The starting design was a 63-residue, three-helix minibinder against an antitoxin SocA-like Panacea domain-containing protein from Caldicellulosiruptor.

Target sequence: MTDVRIERLLGLISEISKYCTHTGNKVGKKLLQKIIYLLQRKGLNLGYNFSIHYYGPYSSQLEYDVYRLEIHGLVNVENNGYTHKITPAQNIVDNLKLAEVMEDKNRDLIKKLCSFSARDLELIATVDYIINQMRINKIDEENQKVVIEKVIKLKGNKYSEQQIMEAITFLKQQEFINGVDKIKKGKLQPLSK

Starting binder: MTKEELLDIVDENIDPPPPGFWEIINEILKKEGELSPEDEAAFLEFLELYREEKREIERRRAQ

Co-folded model of the target and the binder:
């Protein structure tokens, strides 16, 4: 396999799997989508295009590349009849370690994202996507009320208004979006195992 | 079935949720502990019907 994007993805799946095993998170198809989306937003860009779905930002390109990794025996995708689990195969190629993934800032971000549940990551990614769409469409992305309304319109009653506000705070604190957070750390904390 | 298992299954399988779905799920989530056997059985029955409907839609598109 000589595709640079696929090799980078495999390296990321290996690192994500390592930290998610530590936190007790299962690497499902949707969790992987949200982590890769957020990594790309912070500059670790693999070139995947994301669009919004009920379950948050999603890339069919990424889904297809996971399939390509599976058919080449580089990842295992286990199916229990209801959900999927992605793990790297035991014989991961050593030359798939990415210098950018091995940088402290990127490893620290991966660790932090892997400490959230798939649902918290879905909310975080969805809010980020909506805010960026508002900015692109020249709608005031700092208008919290409009952000909350758009998230509720998409997600219905899945998340409370308070949870959405906490996701906005997290995104500001981690500098995904513009904002001065002079005051307080949000309540979106890493999950205990 | 734990609440985490329920939500994991929902997240992977339900897109889009039917009207009223989250009202029902949120009532289940308000209860303490794992899903009752009644709630688990009701959810799994719903999931089977939802998956059957999706398969029927897919068959119609293939024709």

The binder's first helix lay against target K26, K30, Y82, T83, H84 and R119, and also reached K158. The following loop rested on target Y54 and Y55, the second helix met Y54, N157 and K158, and the third leaned on G81 and Y82. All structures and binding effects here were predicted by computation, not measured in a laboratory.

Each candidate carried substitutions in the binder and was compared with the parent sequence, the best design up to that point.

## Candidate 1: D8Y/E12Q

The bottom line on D8Y/E12Q was poorer predicted binding. Binder D8 had formed a salt bridge with target K26, while E12 had hydrogen-bonded to the side chain and backbone of target H84. Both acids were replaced beside a lysine-rich stretch of the target, which may have mattered, but the variant found no reliable placement and neither substitution could be singled out.

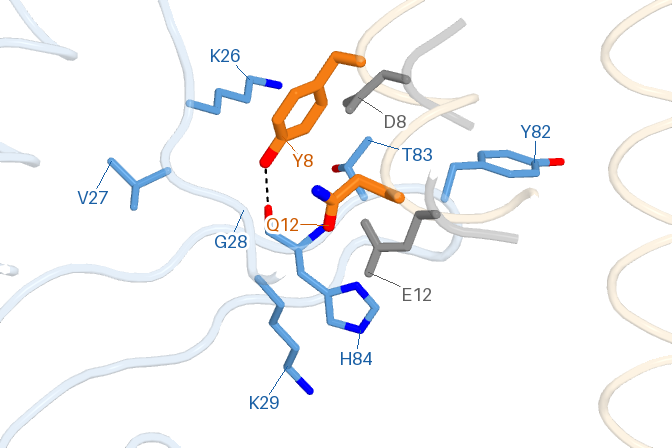
D8Y/E12Q near target K26, T83 and H84, with old side chains in gray, new ones in orange and target residues in blue. Each close-up shows one of several predicted models, with close polar atoms joined by dashes; a bond that most other predictions lack is treated as absent in the text.

## Candidate 2: P17E/W22F

In this model, P17E/W22F appeared to leave the binder worse at binding the target. Binder P17 had rested on target Y54, and W22 had hydrogen-bonded to that tyrosine while lying against N157 and K158. Phenylalanine lacks tryptophan's ring NH, and glutamate lacks proline's rigid, nonpolar ring. Either loss could have loosened the hold on Y54, though the new arrangement was too uncertain to tell.

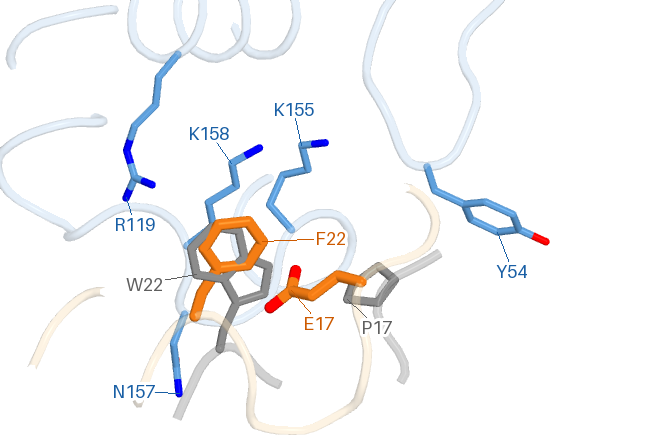
P17E/W22F beside target Y54, N157 and K158.

## Candidate 3: E4R/L7N

It seemed that E4R/L7N left predicted affinity for the target higher. Binder E4 had made no lasting contact, whereas the longer arginine lay against target N25 and hydrogen-bonded to it. N7 leaned on target R119, as leucine had.

Elsewhere, binder D11 traded its salt bridge with target K158 for one with K34, and D8 lost its bridge to K26. Binder N26 gained a hydrogen bond to the target K158 backbone, and binder L29 settled against R119. The arginine's reach was a plausible source of the gain, although it was not tested alone. This candidate became the parent sequence.

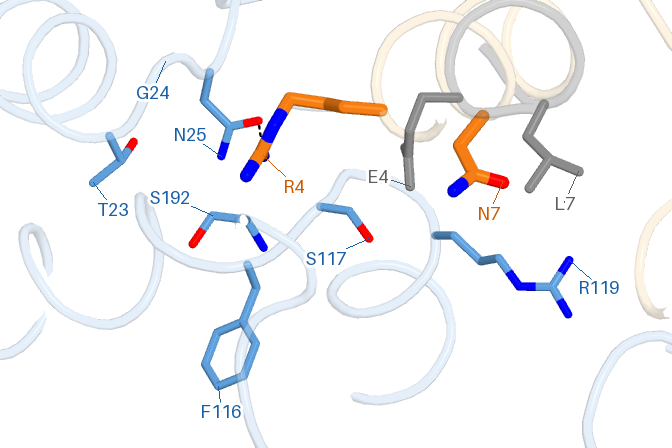
E4R/L7N with target G24, N25 and R119.

## Candidate 4: D8K/D11S

With D8K/D11S, the binder was expected to bind far less tightly. Binder D8 had only grazed the target, but D11 had formed a salt bridge with target K34 and a backbone hydrogen bond to K30. Serine could not keep the salt bridge, and a lysine at position 8 may have been repelled by target K26. No dependable complex emerged to confirm either idea.

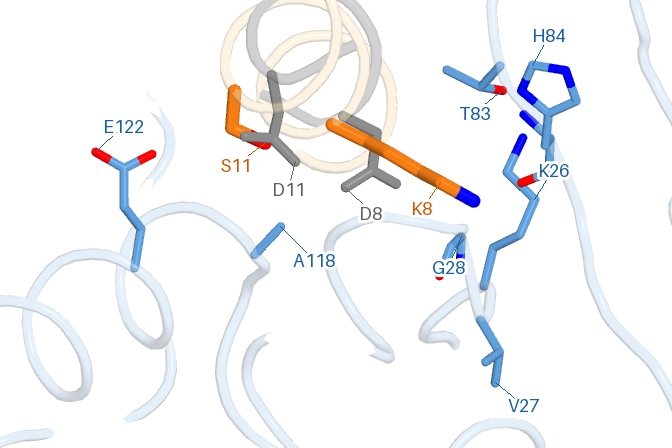
D8K/D11S laid onto the parent sequence's pose, near target K26, T83 and E122.

## Candidate 5: R4E/N26D

Seemingly, the R4E/N26D variant's predicted affinity was far lower than that of the parent sequence. Reverting binder R4 removed the side chain that reached target N25. Binder N26 had hydrogen-bonded to target R119 and the backbone of N157 and K158. Aspartate might suit an arginine, but it cannot donate hydrogen bonds to backbone carbonyls as an amide can. The variant's position on the target remained unresolved.

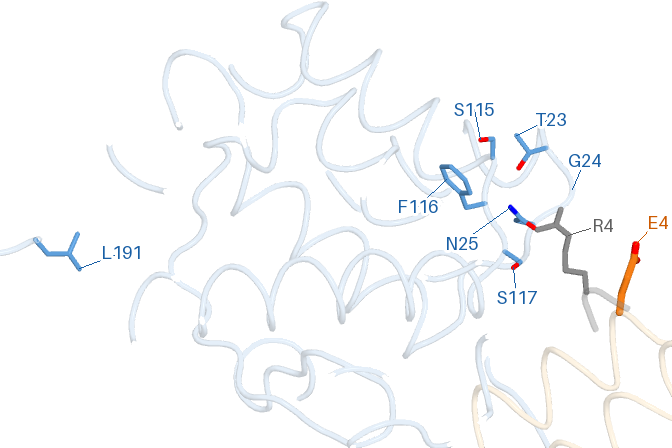
R4E beside target N25, S115 and F116.

## Candidate 6: E12F/L29F

The bottom line on E12F/L29F was much poorer predicted binding. Binder E12 had hydrogen-bonded to target H84, and binder L29 had rested against R119. Phenylalanine offered no hydrogen-bonding group at position 12 and added bulk at both sites. Lost polar contacts or crowding could explain why the binder no longer docked convincingly.

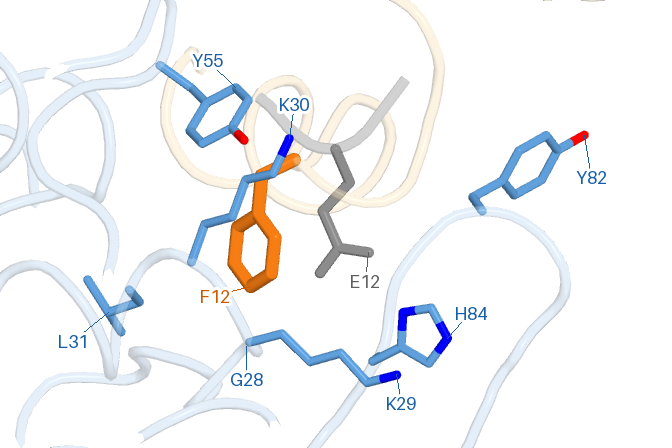
E12F laid onto the parent sequence's pose, among target G28, K30 and H84.

## Candidate 7: D15E/R51N

In this model, D15E/R51N appeared to leave the binder far worse at binding the target. Binder D15 had only brushed target Y54 and Y55, whereas R51 had hydrogen-bonded to the target G81 backbone and lain against Y82. Asparagine was probably too short to do the same, although D15E could not be cleared without a trustworthy structure.

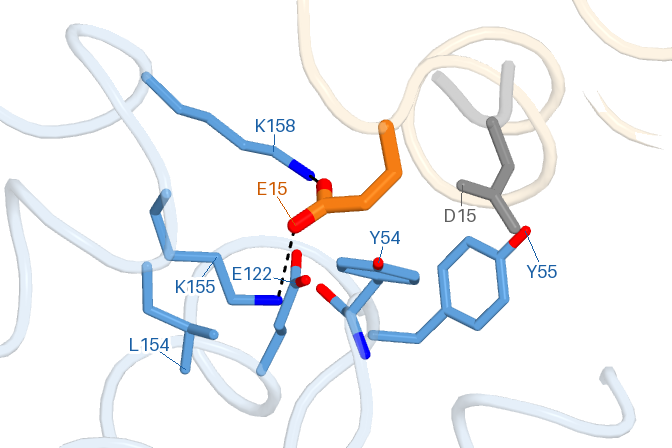
D15E near target Y54, Y55 and K158.

## Candidate 8: D8Y/D11E/P16L

It seemed that D8Y/D11E/P16L raised predicted affinity for the target. Where aspartate had scarcely made contact, binder Y8 spread across target K26, G28 and T83 and hydrogen-bonded to the backbone of G28 and H84. Glycine, having no side chain, plausibly left room for the ring.

Binder E11 gave up the aspartate's contacts with target K30 and K34, lying instead along A118, R119 and E122 and forming a salt bridge with K158. The like charge of E122 remained close. Binder L16 just grazed target Y54, where proline had made no steady contact.

Binder R4 also gained hydrogen bonds to the backbone of target S115 and F116, while I9 lost its packing and E12 its bond to the H84 backbone. All three substitutions were carried forward. In hindsight, E12Q became the likelier problem in candidate 1, though the backgrounds differed.

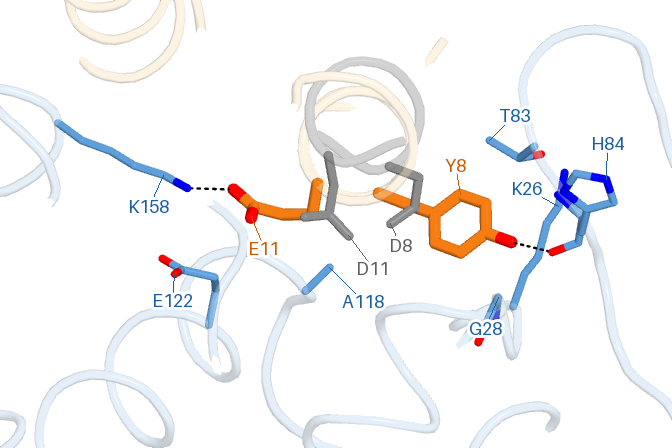
D8Y and D11E with target G28, T83, H84, E122 and K158.

## Candidate 9: Y8E/E11D

With Y8E/E11D, the binder was expected to bind much less tightly, and its placement became uncertain. Y8E removed the ring covering target K26, G28 and T83. E11D shortened the side chain that reached target K158. Because earlier parent sequences had tolerated aspartate at position 11, the lost ring was the more natural suspect, though this was unproven.

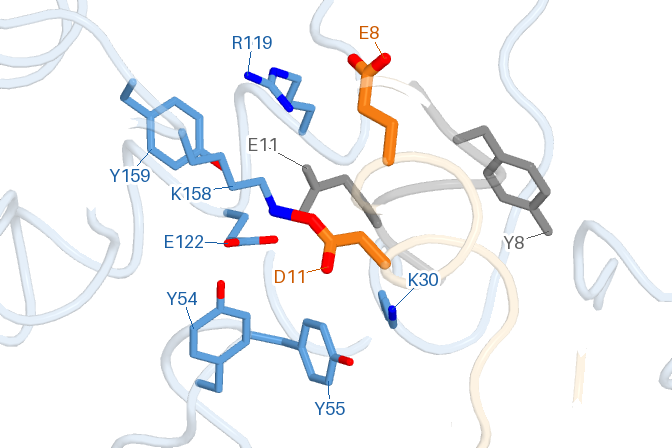
Y8E/E11D, shown with target K30, R119, E122 and K158.

## Candidate 10: L47F/I57E

Seemingly, the L47F/I57E variant's predicted affinity was higher than that of the parent sequence. Binder F47 sat against target Y82, as leucine had, perhaps offering the tyrosine a broader surface. Position 57 made no steady contact before or after.

Binder R4 gained contacts with target T23 and G24, Y8 exchanged its hydrogen bond to G28 for one to T83, and E23 lost its bond to N157. These shifts did not clearly explain the gain. Both substitutions entered the parent sequence.

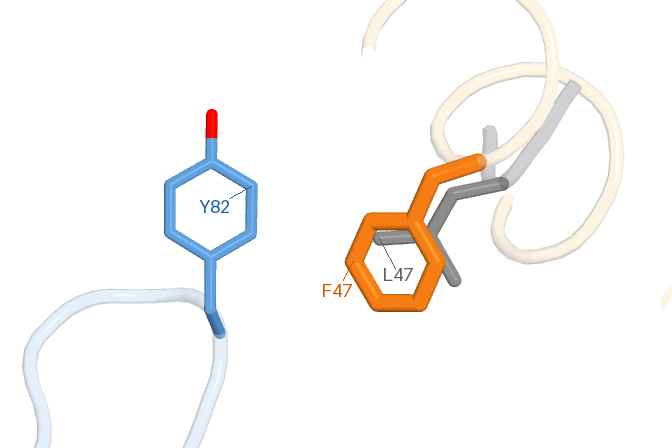
L47F beside target Y82.

## Candidate 11: F47A/R51Y

The bottom line on F47A/R51Y was far poorer predicted binding, with no credible docking arrangement. Alanine removed most of the side chain that had met target Y82, and tyrosine replaced the flexible arginine that bonded to the G81 backbone. Together they probably undid the third helix's hold on this target loop.

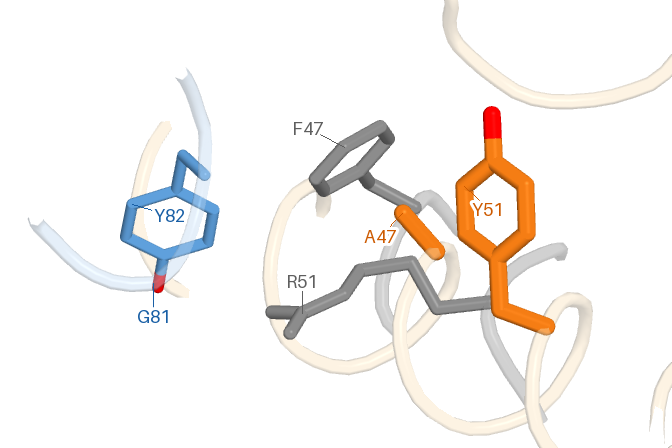
F47A/R51Y laid onto the parent sequence's pose, next to target G81 and Y82.

## Candidate 12: Y8F/R51M

In this model, Y8F/R51M appeared to leave the binder much worse at binding the target. Binder Y8 had hydrogen-bonded to target T83 and the H84 backbone, and R51 to the G81 backbone. Both replacements kept roughly the same size but lost the polar tip. The complex was too doubtful to inspect, but the result suggested that shape alone was insufficient at one or both positions.

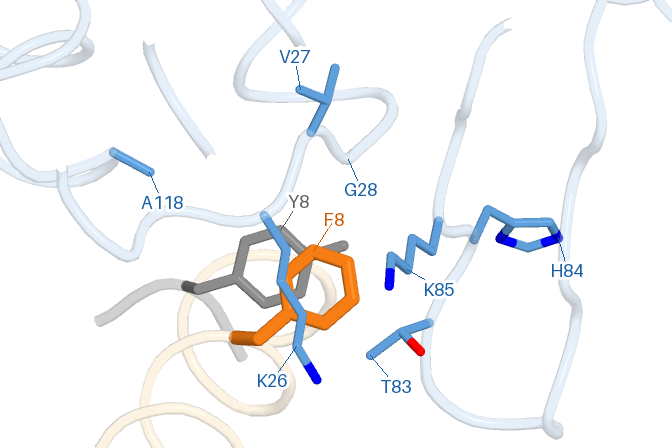
Y8F among target K26, G28, T83 and H84.

## Candidate 13: E23D/I24P

It seemed that E23D/I24P left predicted affinity for the target higher. Binder E23 had by then only skimmed target N157, and the shorter aspartate restored a hydrogen bond to it. Binder position 24 made no steady contact either way, so any effect of proline was presumably through backbone shape.

In the loop, binder I14 gained a backbone hydrogen bond to target K30 and packed against Y54, while D15 lost a salt bridge with K30. Both substitutions were kept, their separate contributions unknown.

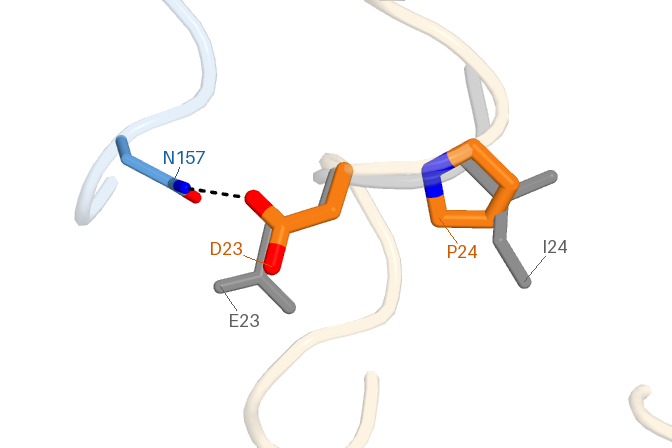
E23D/I24P with target N157.

## Candidate 14: E11Q/E12D

With E11Q/E12D, the binder was expected to bind far less tightly, and it could not be placed with confidence. E11Q removed the charge pairing with target K158, and any relief of repulsion from E122 apparently did not compensate. Binder E12 had come to hydrogen-bond with the backbone of target K29, K30 and L31. Aspartate kept the charge but may have fallen short of that backbone.

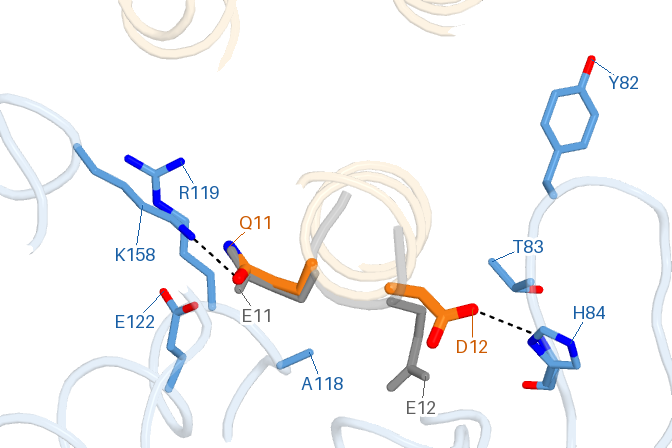
E11Q/E12D with target T83, H84, E122 and K158.

## Candidate 15: R4E/R51M

Seemingly, the R4E/R51M variant's predicted affinity was far lower than that of the parent sequence. Binder R4 had hydrogen-bonded to target N25 and the backbone of S115 and F116, while R51 had held G81 and Y82. Neither replacement could donate side-chain hydrogen bonds, which may be why no convincing complex was found.

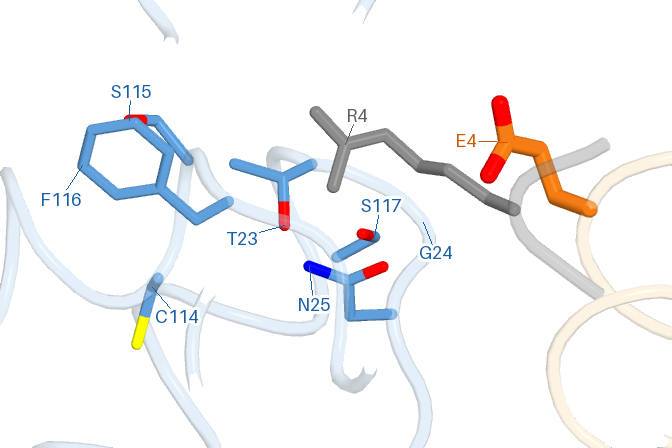
R4E near target N25, S115 and F116.

## The final design and the target's preferences

Candidate 13 was the best overall, with a confidently modelled interface and far better predicted binding than the start. It carried E4R/L7N/D8Y/D11E/P16L/E23D/I24P/L47F/I57E.

Final binder: MTKRELNYIVEENIDLPPPGFWDPINEILKKEGELSPEDEAAFLEFFELYREEKREEERRRAQ

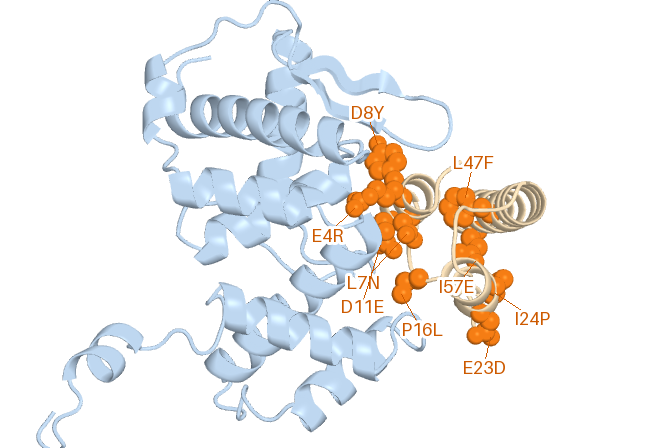
The final complex, with the target in pale blue, the binder in pale orange and side chains that differ from the start as orange spheres.

Since substitutions always came in groups, the preferences at single positions remained inferences. The predictions favored long hydrogen-bond donors at both ends of the interface: binder R4 for target N25, S115 and F116, and binder R51 for the G81 backbone. Between them, they favored a hydroxyl-bearing ring at position 8 over target G28 and T83, and glutamates at 11 and 12 reaching target K158 and the K29–L31 backbone.

Around target Y54 and N157, the favored binder had nonpolar loop residues at 14, 16 and 17, tryptophan at 22, a short acid at 23 and an amide at 26. Binder N7 and L29 supported target R119. A large hydrophobic residue at 47 accompanied better predicted binding, although F47 was not a steady contact in the final model.

The predictions argued against replacing either arginine, removing the ring or hydroxyl of Y8, neutralizing position 11, or changing the length or charge of E12. Above all, they favored polar side chains that could reach the target's exposed loop backbone.